# Designing a minibinder against a bacterial CRM domain-containing protein

The target is a bacterial CRM domain-containing protein.

Target sequence: MTSASKKPLPPKLTSKQASYLRGLAHSLDPVVRLGKGGITDGALAEVARALEAHELIKVRLEREADIETSELTEAAQSIGAAVAGHVGRVFILYRRHPKKPKIELPRAAKASAP

Starting binder sequence: GKSEEEKMLEHMPEYASSDEEEELFEKLKEEYKKTGKINVEEENKEVFISKFLKLANFFNYSKEEAEKILKDLLQ

The two are predicted to dock like this:
Amino acid sequence: MTSASKKPLPPKLTSKQASYLRGLAHSLDPVVRLGKGGITDGALAEVARALEAHELIKVRLEREADIETSELTEAAQSIGAAVAGHVGRVFILYRRHPKKPKIELPRAAKASAP
Amino acid sequence: GKSEEEKMLEHMPEYASSDEEEELFEKLKEEYKKTGKINVEEENKEVFISKFLKLANFFNYSKEEAEKILKDLLQ
């Protein structure tokens, strides 16, 4: 109940969980591309639909996209998703399906304590 | 299923940081699809090896696994 911060925090992945998700994402094709329009409401809805269908997706920033990593991370958090990492212009996003999860994350290294 | 070599090469162009890297990786990907081998010119070896190892680490290959795959690719 009482956390170190009063702010509710978005979903967080441990480094172990993020690493696991990056390994799983290795074989995926990018399903959402973000161009010079940036992170529009429409783009974010597209990301949410892809996460609903797949839980784990690649999002590619096209060269003309002027999007900072923090901006994309905040946008993902606004729809309940986490960023597992990025390399080059590709970001790995994850959101667990609330009723029909397909991906089982490794246990958090420290989060199981009371 | 696809071999680890195929998986790495198939997706390397996606992670290119420049148009030059993307073109190189696309060419190597296509060569591998056609022949099962790649020939990395000496001028491109350092870039290819550096990027390959970075991506392999990002995707959770151990250093030993990555070097084995790389050895098999470069013969």
């Amino acid at each position: 109940m009482t956390s170190a911060s009063k702010k509710p925090l978005p979903p967080k992945l441990t480094s172990k969980q993020a690493s696991y998700l990056r390994g799983l994402a290795h074989s995926l094709d990018p399903v959402v591309r973000l161009g010079k329009g940036g992170i529009t409401d429409g783009a974010l809805a597209e990301v949410a639909r892809a996460l609903e269908a797949h839980e784990l997706i690649k999002v590619r920033l096209e060269r003309e996209a002027d999007i900072e990593t923090s901006e994309l991370t905040e946008a993902a958090q606004s729809i309940g998703a986490a960023v597992a990492g990025h390399v080059g212009r590709v970001f790995i996003l994850y959101r667990r399906h609330p009723k029909k999860p397909k991906i089982e994350l490794p246990r958090a290294a420290k989060a199981s304590a009371p | 299923g696809k071999s680890e070599e195929e998986k790495m090469l198939e997706h390397m162009p996606e992670y290119a940081s420049s148009d030059e890297e993307e073109e190189l990786f696309e060419k190597l990907k296509e060569e591998y699809k056609k022949t099962g081998k790649i020939n990395v010119e000496e001028e491109n070896k350092e870039v290819f090896i550096s990027k390959f190892l970075k991506l392999a680490n990002f995707f959770n290959y151990s250093k030993e696994e990555a070097e084995k795959i790389l050895k098999d690719l470069l013969q």

All structures and effects on binding described here were predicted by a model, not measured in a laboratory.

## Variant 1: Glu14→Tyr + Phe58→Thr

Glu14, in the binder's first helix, made a salt bridge to target Lys58 and a backbone hydrogen bond to Arg60, lying against Pro30 and near the like-charged Asp29. Binder Phe58, in the third helix, nestled among target Arg22, Gly85, His86, Val87 and Ile92, with a backbone hydrogen bond to Arg22.

The variant ranked lower than the starting design, and the model could not place it reliably. Losing either the charge pair or the large nonpolar ring could have been responsible.

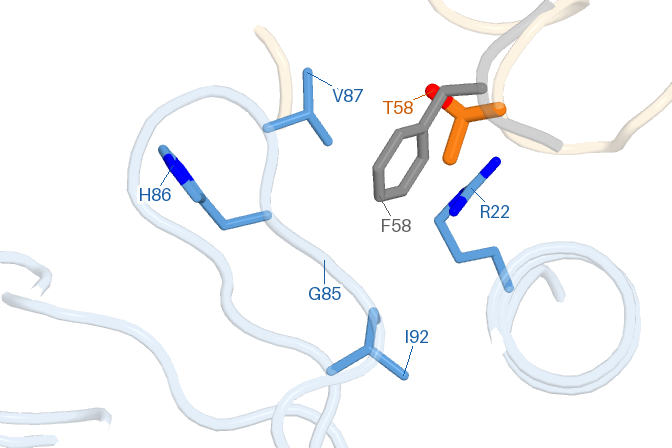
Phe58→Thr laid onto the earlier pose beside target Arg22, His86, Val87 and Ile92, with the old side chain gray, the new one orange and the target's residues blue. Each close-up shows one of several predicted models, with close polar atoms joined by dashes; a bond that most other predictions lack is treated as absent in the text.

## Variant 2: Tyr15→Ser

Tyr15, in the binder's first helix, hydrogen-bonded to target Lys58 and rested on Val87 and Val90.

Predicted affinity fell, and no dependable pose emerged. Serine keeps a hydroxyl but is probably too short to reach the lysine or cover the valines.

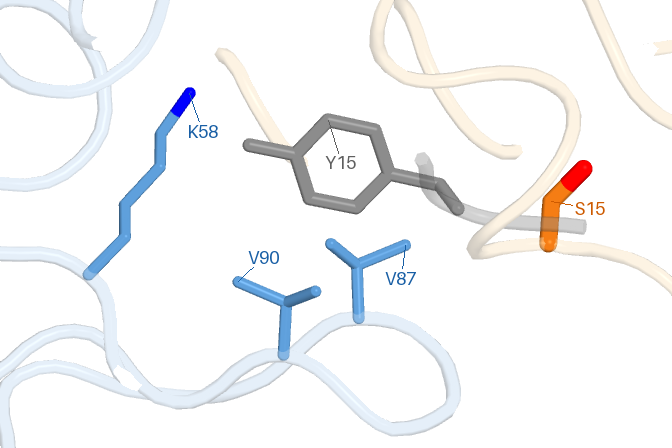
Tyr15→Ser beside target Lys58, Val87 and Val90.

## Variant 3: Glu14→Gln + Leu55→Glu

Binder Glu14 was the acid paired with target Lys58, and Leu55, in the third helix, lay against target Val87.

By the model, this variant was less likely to bind, and its position was uncertain. Glutamine cannot form a salt bridge, and glutamate puts a charge beside a hydrophobic valine. Either may have hurt.

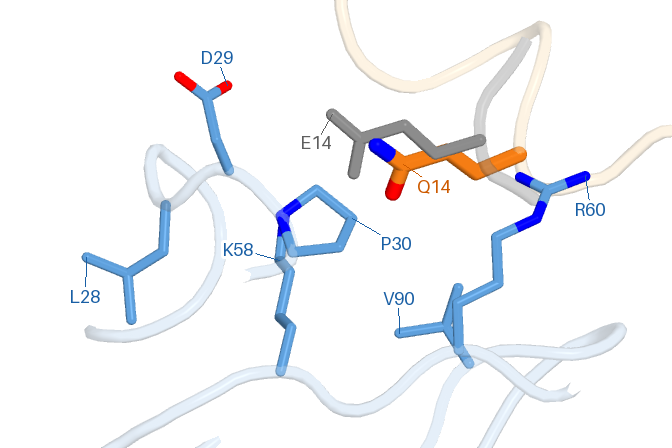
Glu14→Gln laid onto the earlier pose near target Asp29, Pro30, Lys58 and Arg60.

## Variant 4: Glu14→Val + Tyr15→Gln + Phe59→Glu

Binder Glu14 and Tyr15 both engaged target Lys58, with Tyr15 also covering Val87 and Val90. Phe59, at the end of the binder's third helix, leaned on target His26.

The combination ranked lower and gave no trustworthy complex. It removed a salt bridge and aromatic packing together, so the cost cannot be assigned to one swap.

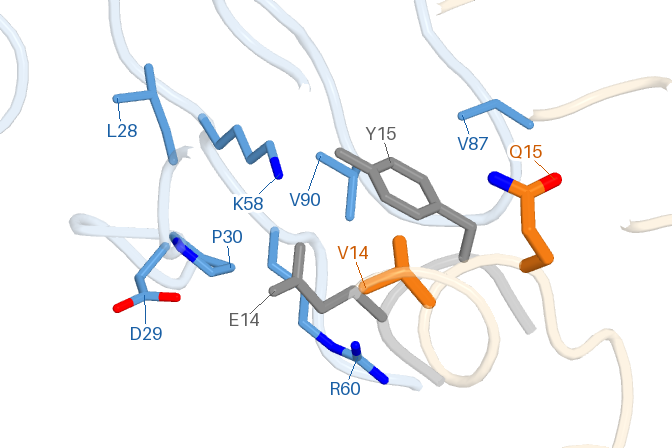
Glu14→Val + Tyr15→Gln laid onto the earlier pose near target Pro30, Lys58, Arg60, Val87 and Val90.

## Variant 5: Ser17→Tyr + Phe58→Glu

Ser17, in a binder loop, only grazed target Gly88, whereas Phe58 filled the site between target Arg22 and the strand carrying Val87.

Predicted affinity decreased, with no settled pose. Glutamate might in principle pair with the arginine, but it probably suits the nonpolar Val87 and Ile92 poorly. The bulkier loop residue may also have contributed.

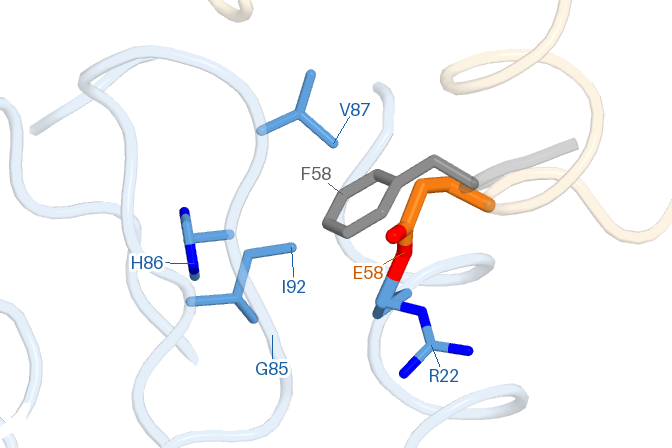
Phe58→Glu among target Arg22, Gly85, His86, Val87 and Ile92.

## Variant 6: Glu14→Lys + Glu22→Gln

Both binder glutamates made salt bridges: Glu14 to target Lys58, and Glu22, in the second helix, to target Arg60.

The model judged this variant less likely to bind and could not dock it convincingly. Reversing one charge and neutralizing the other presumably spoiled the match to this basic stretch of the target.

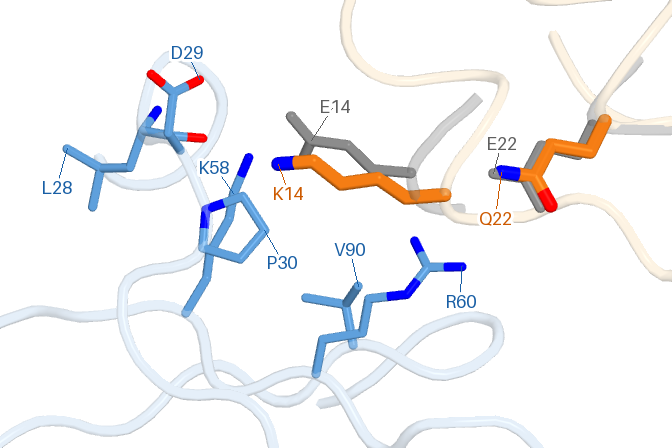
Glu14→Lys + Glu22→Gln laid onto the earlier pose near target Asp29, Lys58 and Arg60.

## Variant 7: Met8→Ile + Glu22→Ala + Tyr61→His

Met8, in the binder's first helix, and Tyr61, in the loop after its third, each brushed target His26. Binder Glu22 paired with target Arg60.

This variant also ranked lower, without a reliable pose. The lost salt bridge was the most obvious suspect, though the swaps near target His26 could not be excluded.

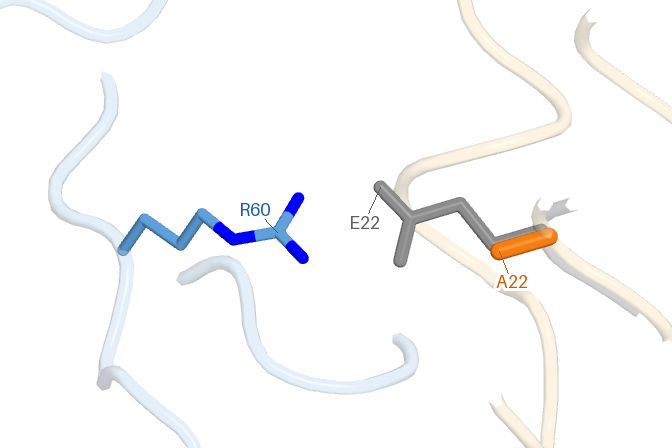
Glu22→Ala laid onto the earlier pose beside target Arg60.

## Variant 8: Pro13→Phe + Glu22→Gln + Phe58→Trp

Pro13, in the binder's first helix, lightly touched target Arg60, the partner of binder Glu22. Binder Phe58 sat against target Arg22, Val87 and their neighbors.

Predicted affinity fell and the binding mode was unresolved, leaving the starting design as the best so far. Tryptophan may be too large for the site, but the missing acid or the added bulk at position 13 could equally explain the result.

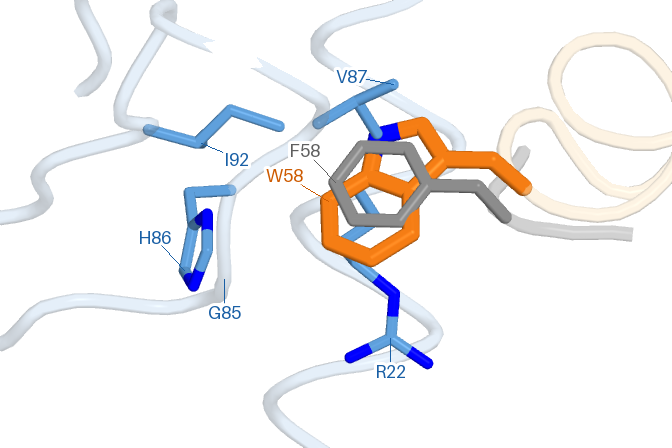
Phe58→Trp among target Arg22, Gly85, His86, Val87 and Ile92.

## Variant 9: Lys51→Phe

Lys51, in the binder's third helix, had no lasting contact with the target.

Predicted affinity rose sharply, and this became the best design so far. The new ring settled against target Val87, which binder Tyr15, Leu55 and Phe58 already contacted. It probably extended that hydrophobic cluster, and removing a positive charge near a basic target surface may have helped too.

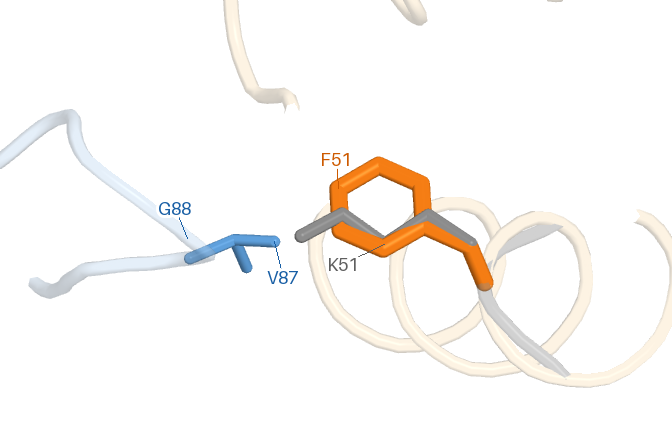
Lys51→Phe beside target Val87 and Gly88, with the old binder laid onto the new pose.

## Variant 10: His11→Asn + Ser17→Gly

In the design carrying Phe51, His11 of the binder's first helix lay against target His26. Binder Ser17 skimmed the target's loop at Gly88 and Arg89.

The pair ranked higher, and both swaps were carried forward. Asn11 hydrogen-bonded to the backbone of target His26, Gly17 remained marginal, and binder Phe59 gained contact with target Ala25. The compact amide may have seated the helix better, although glycine's flexibility in the loop could also have mattered.

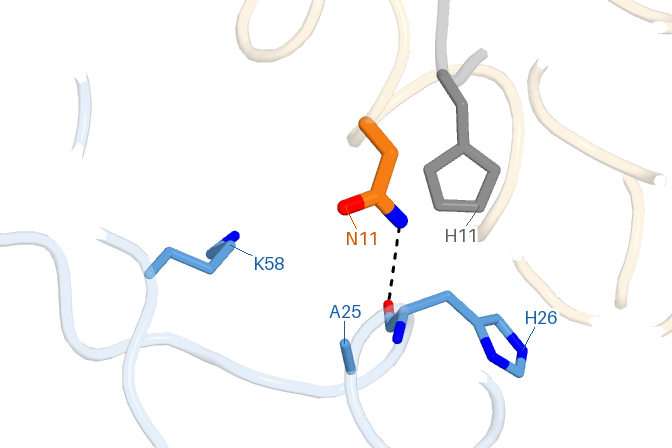
His11→Asn near target Ala25, His26 and Lys58.

## Variant 11: Phe58→Tyr

Binder Phe58 still occupied the site formed by target Arg22, Gly85, His86, Val87 and Ile92.

Predicted affinity dropped steeply, and the model no longer found a credible pose. The only addition was a hydroxyl, which suggests a snug site with no room or hydrogen-bonding partner for it. A preference for phenylalanine's exact size and nonpolar character would also fit the variants carrying threonine, glutamate and tryptophan here.

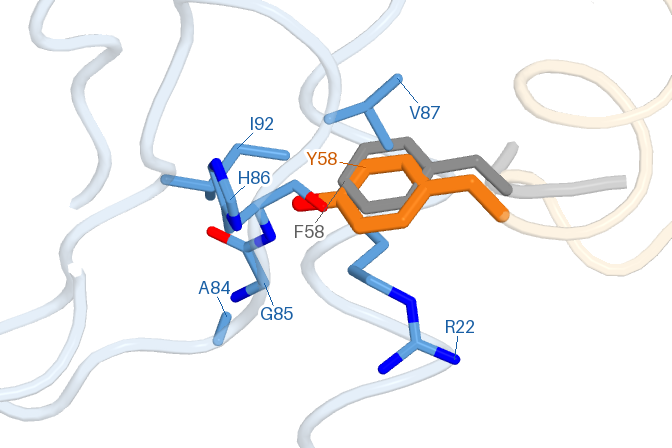
Phe58→Tyr among target Arg22, Ala84, Gly85, His86, Val87 and Ile92.

## Variant 12: Phe59→Tyr

Binder Phe59 rested on Ala25 and His26 of the target's helix.

The variant ranked lower than the best design so far. Tyr59 kept His26 but traded Ala25 for Arg22, while binder Asn11 gained a hydrogen bond to target Lys58. The more polar ring apparently sat less well against the alanine, and the new contacts did not compensate.

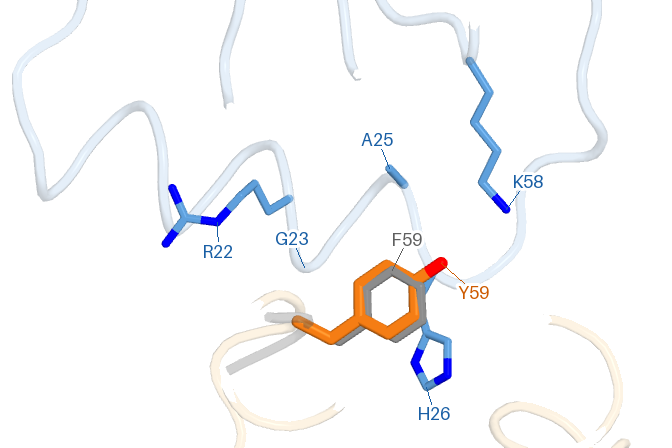
Phe59→Tyr near target Arg22, Ala25, His26 and Lys58.

## Variant 13: Tyr15→Ser + Phe59→Tyr

Binder Tyr15 now spread across target Lys58, Val87, Val90 and Ile92, and Phe59 lay on target Ala25 and His26.

Binding was less likely, by the model. Ser15 only skimmed target Val87 and Gly88. Tyr59 again left Ala25, touching target Arg22, His26 and Lys58 and hydrogen-bonding to the lysine. Binder Met8, Asn11 and Glu14 picked up contacts with target His26, Lys58 and Pro30, respectively. However, Phe51 lost target Val87, and Glu14 lost its backbone bond to target Arg60. The interface seemed to have shifted at the expense of its hydrophobic cluster.

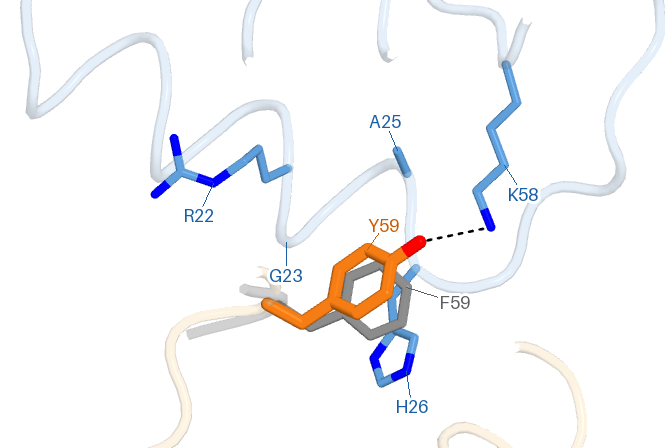
Phe59→Tyr in this variant, near target Arg22, Ala25, His26 and Lys58.

## Variant 14: Lys7→Ile + Asn44→Asp + Phe59→Tyr

Lys7, in the binder's first helix, lay against target His26, and Phe59 met both His26 and Ala25. Asn44, in the binder's third helix, made no steady contact.

Predicted affinity decreased. Ile7 still touched target His26, Asp44 stayed clear of the target, and Tyr59 retained only His26. Every variant with Tyr59 had lost target Ala25, making that a plausible cause, though the other swaps were not tested alone.

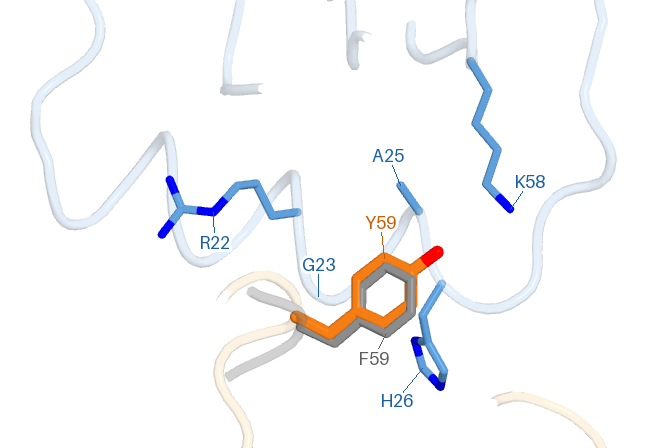
Phe59→Tyr in this variant, with target Arg22, Gly23, Ala25, His26 and Lys58.

## Variant 15: Pro13→Ala + Lys45→Arg

Binder Pro13 made only glancing contact with target Arg60, and Lys45, in the third helix, had no persistent partner on the target.

Predicted affinity increased, making this the best design so far. Neither new residue touched the target steadily, so contacts do not explain the gain. Alanine favors a helix more than proline does and may have steadied the segment bearing binder Glu14 and Tyr15, but its effect was not isolated.

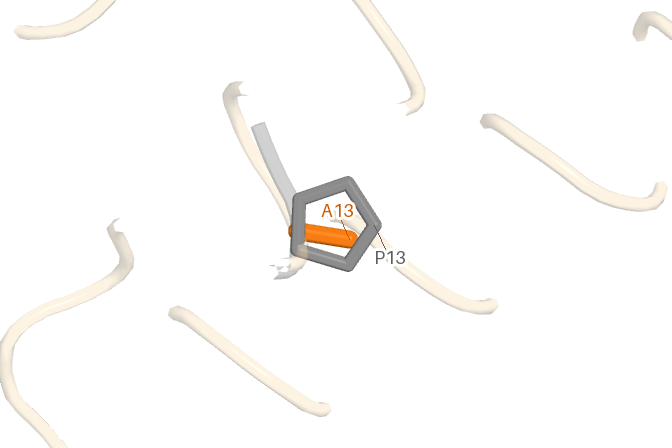
Pro13→Ala, with no target residue close enough to be drawn.

## Variant 16: Glu46→Lys + Ile49→Glu + Tyr61→Phe

Glu46 and Ile49, in the binder's third helix, had no stable contact with the target. Binder Tyr61 just reached target His26.

The variant ranked higher, and all three swaps were kept. Phe61 now lay properly against target His26, while Lys46 and Glu49 stayed off the interface. Dropping the hydroxyl may have let the ring settle closer, and the new charges, a helical turn apart, may have stabilized the binder. Their shares could not be separated.

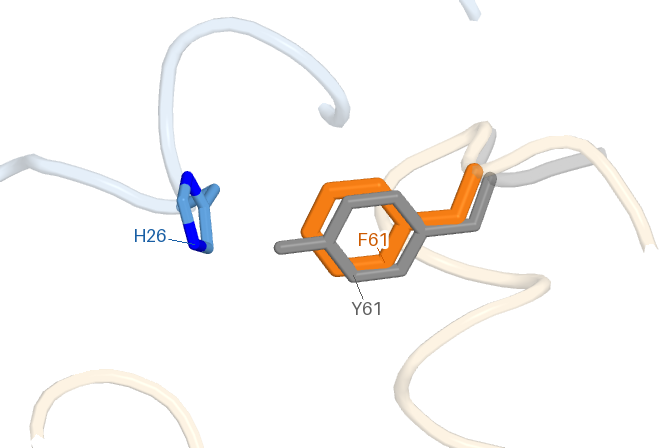
Tyr61→Phe beside target His26.

## The final design and what the target favors

Variant 16 was the best overall, ranking far higher than the start with a confidently predicted interface. It carried His11→Asn + Pro13→Ala + Ser17→Gly + Lys45→Arg + Glu46→Lys + Ile49→Glu + Lys51→Phe + Tyr61→Phe.

Final binder sequence: GKSEEEKMLENMAEYAGSDEEEELFEKLKEEYKKTGKINVEEENRKVFESFFLKLANFFNFSKEEAEKILKDLLQ

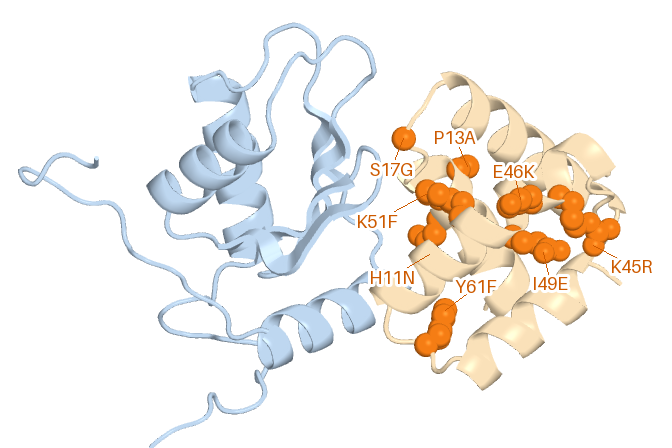
The final complex, with the target pale blue, the binder pale orange and the side chains that differ from the start as orange spheres.

Above all, the predictions favor hydrophobic cover around target Val87, Val90 and Ile92, supplied by binder Tyr15, Phe51, Leu55 and Phe58. The clearest single-swap evidence supports phenylalanine at positions 51 and 58 and a large ring at 15.

Along the target's helix, the modelled binder places Phe59 on Ala25 and His26, with Phe61 also against His26. Polar binder residues surround these rings: Asn11 hydrogen-bonds to the backbone of target His26, Glu4 to His26, Lys7 to Ser27, and Asn60 to Ser19.

The target's basic residues appear to favor acids. Binder Glu14 pairs with target Lys58, Glu22 with Arg60 and Arg89, and Asp19 with Arg63 and Arg89. That evidence is less direct, because Glu14 and Glu22 were only changed alongside other residues and Asp19 was never varied.

The predictions argue against adding a hydroxyl to binder Phe58 or Phe59, or shrinking Tyr15. More tentatively, they disfavor putting a charge at binder positions 55, 58 or 59, or giving up the acids at 14 and 22.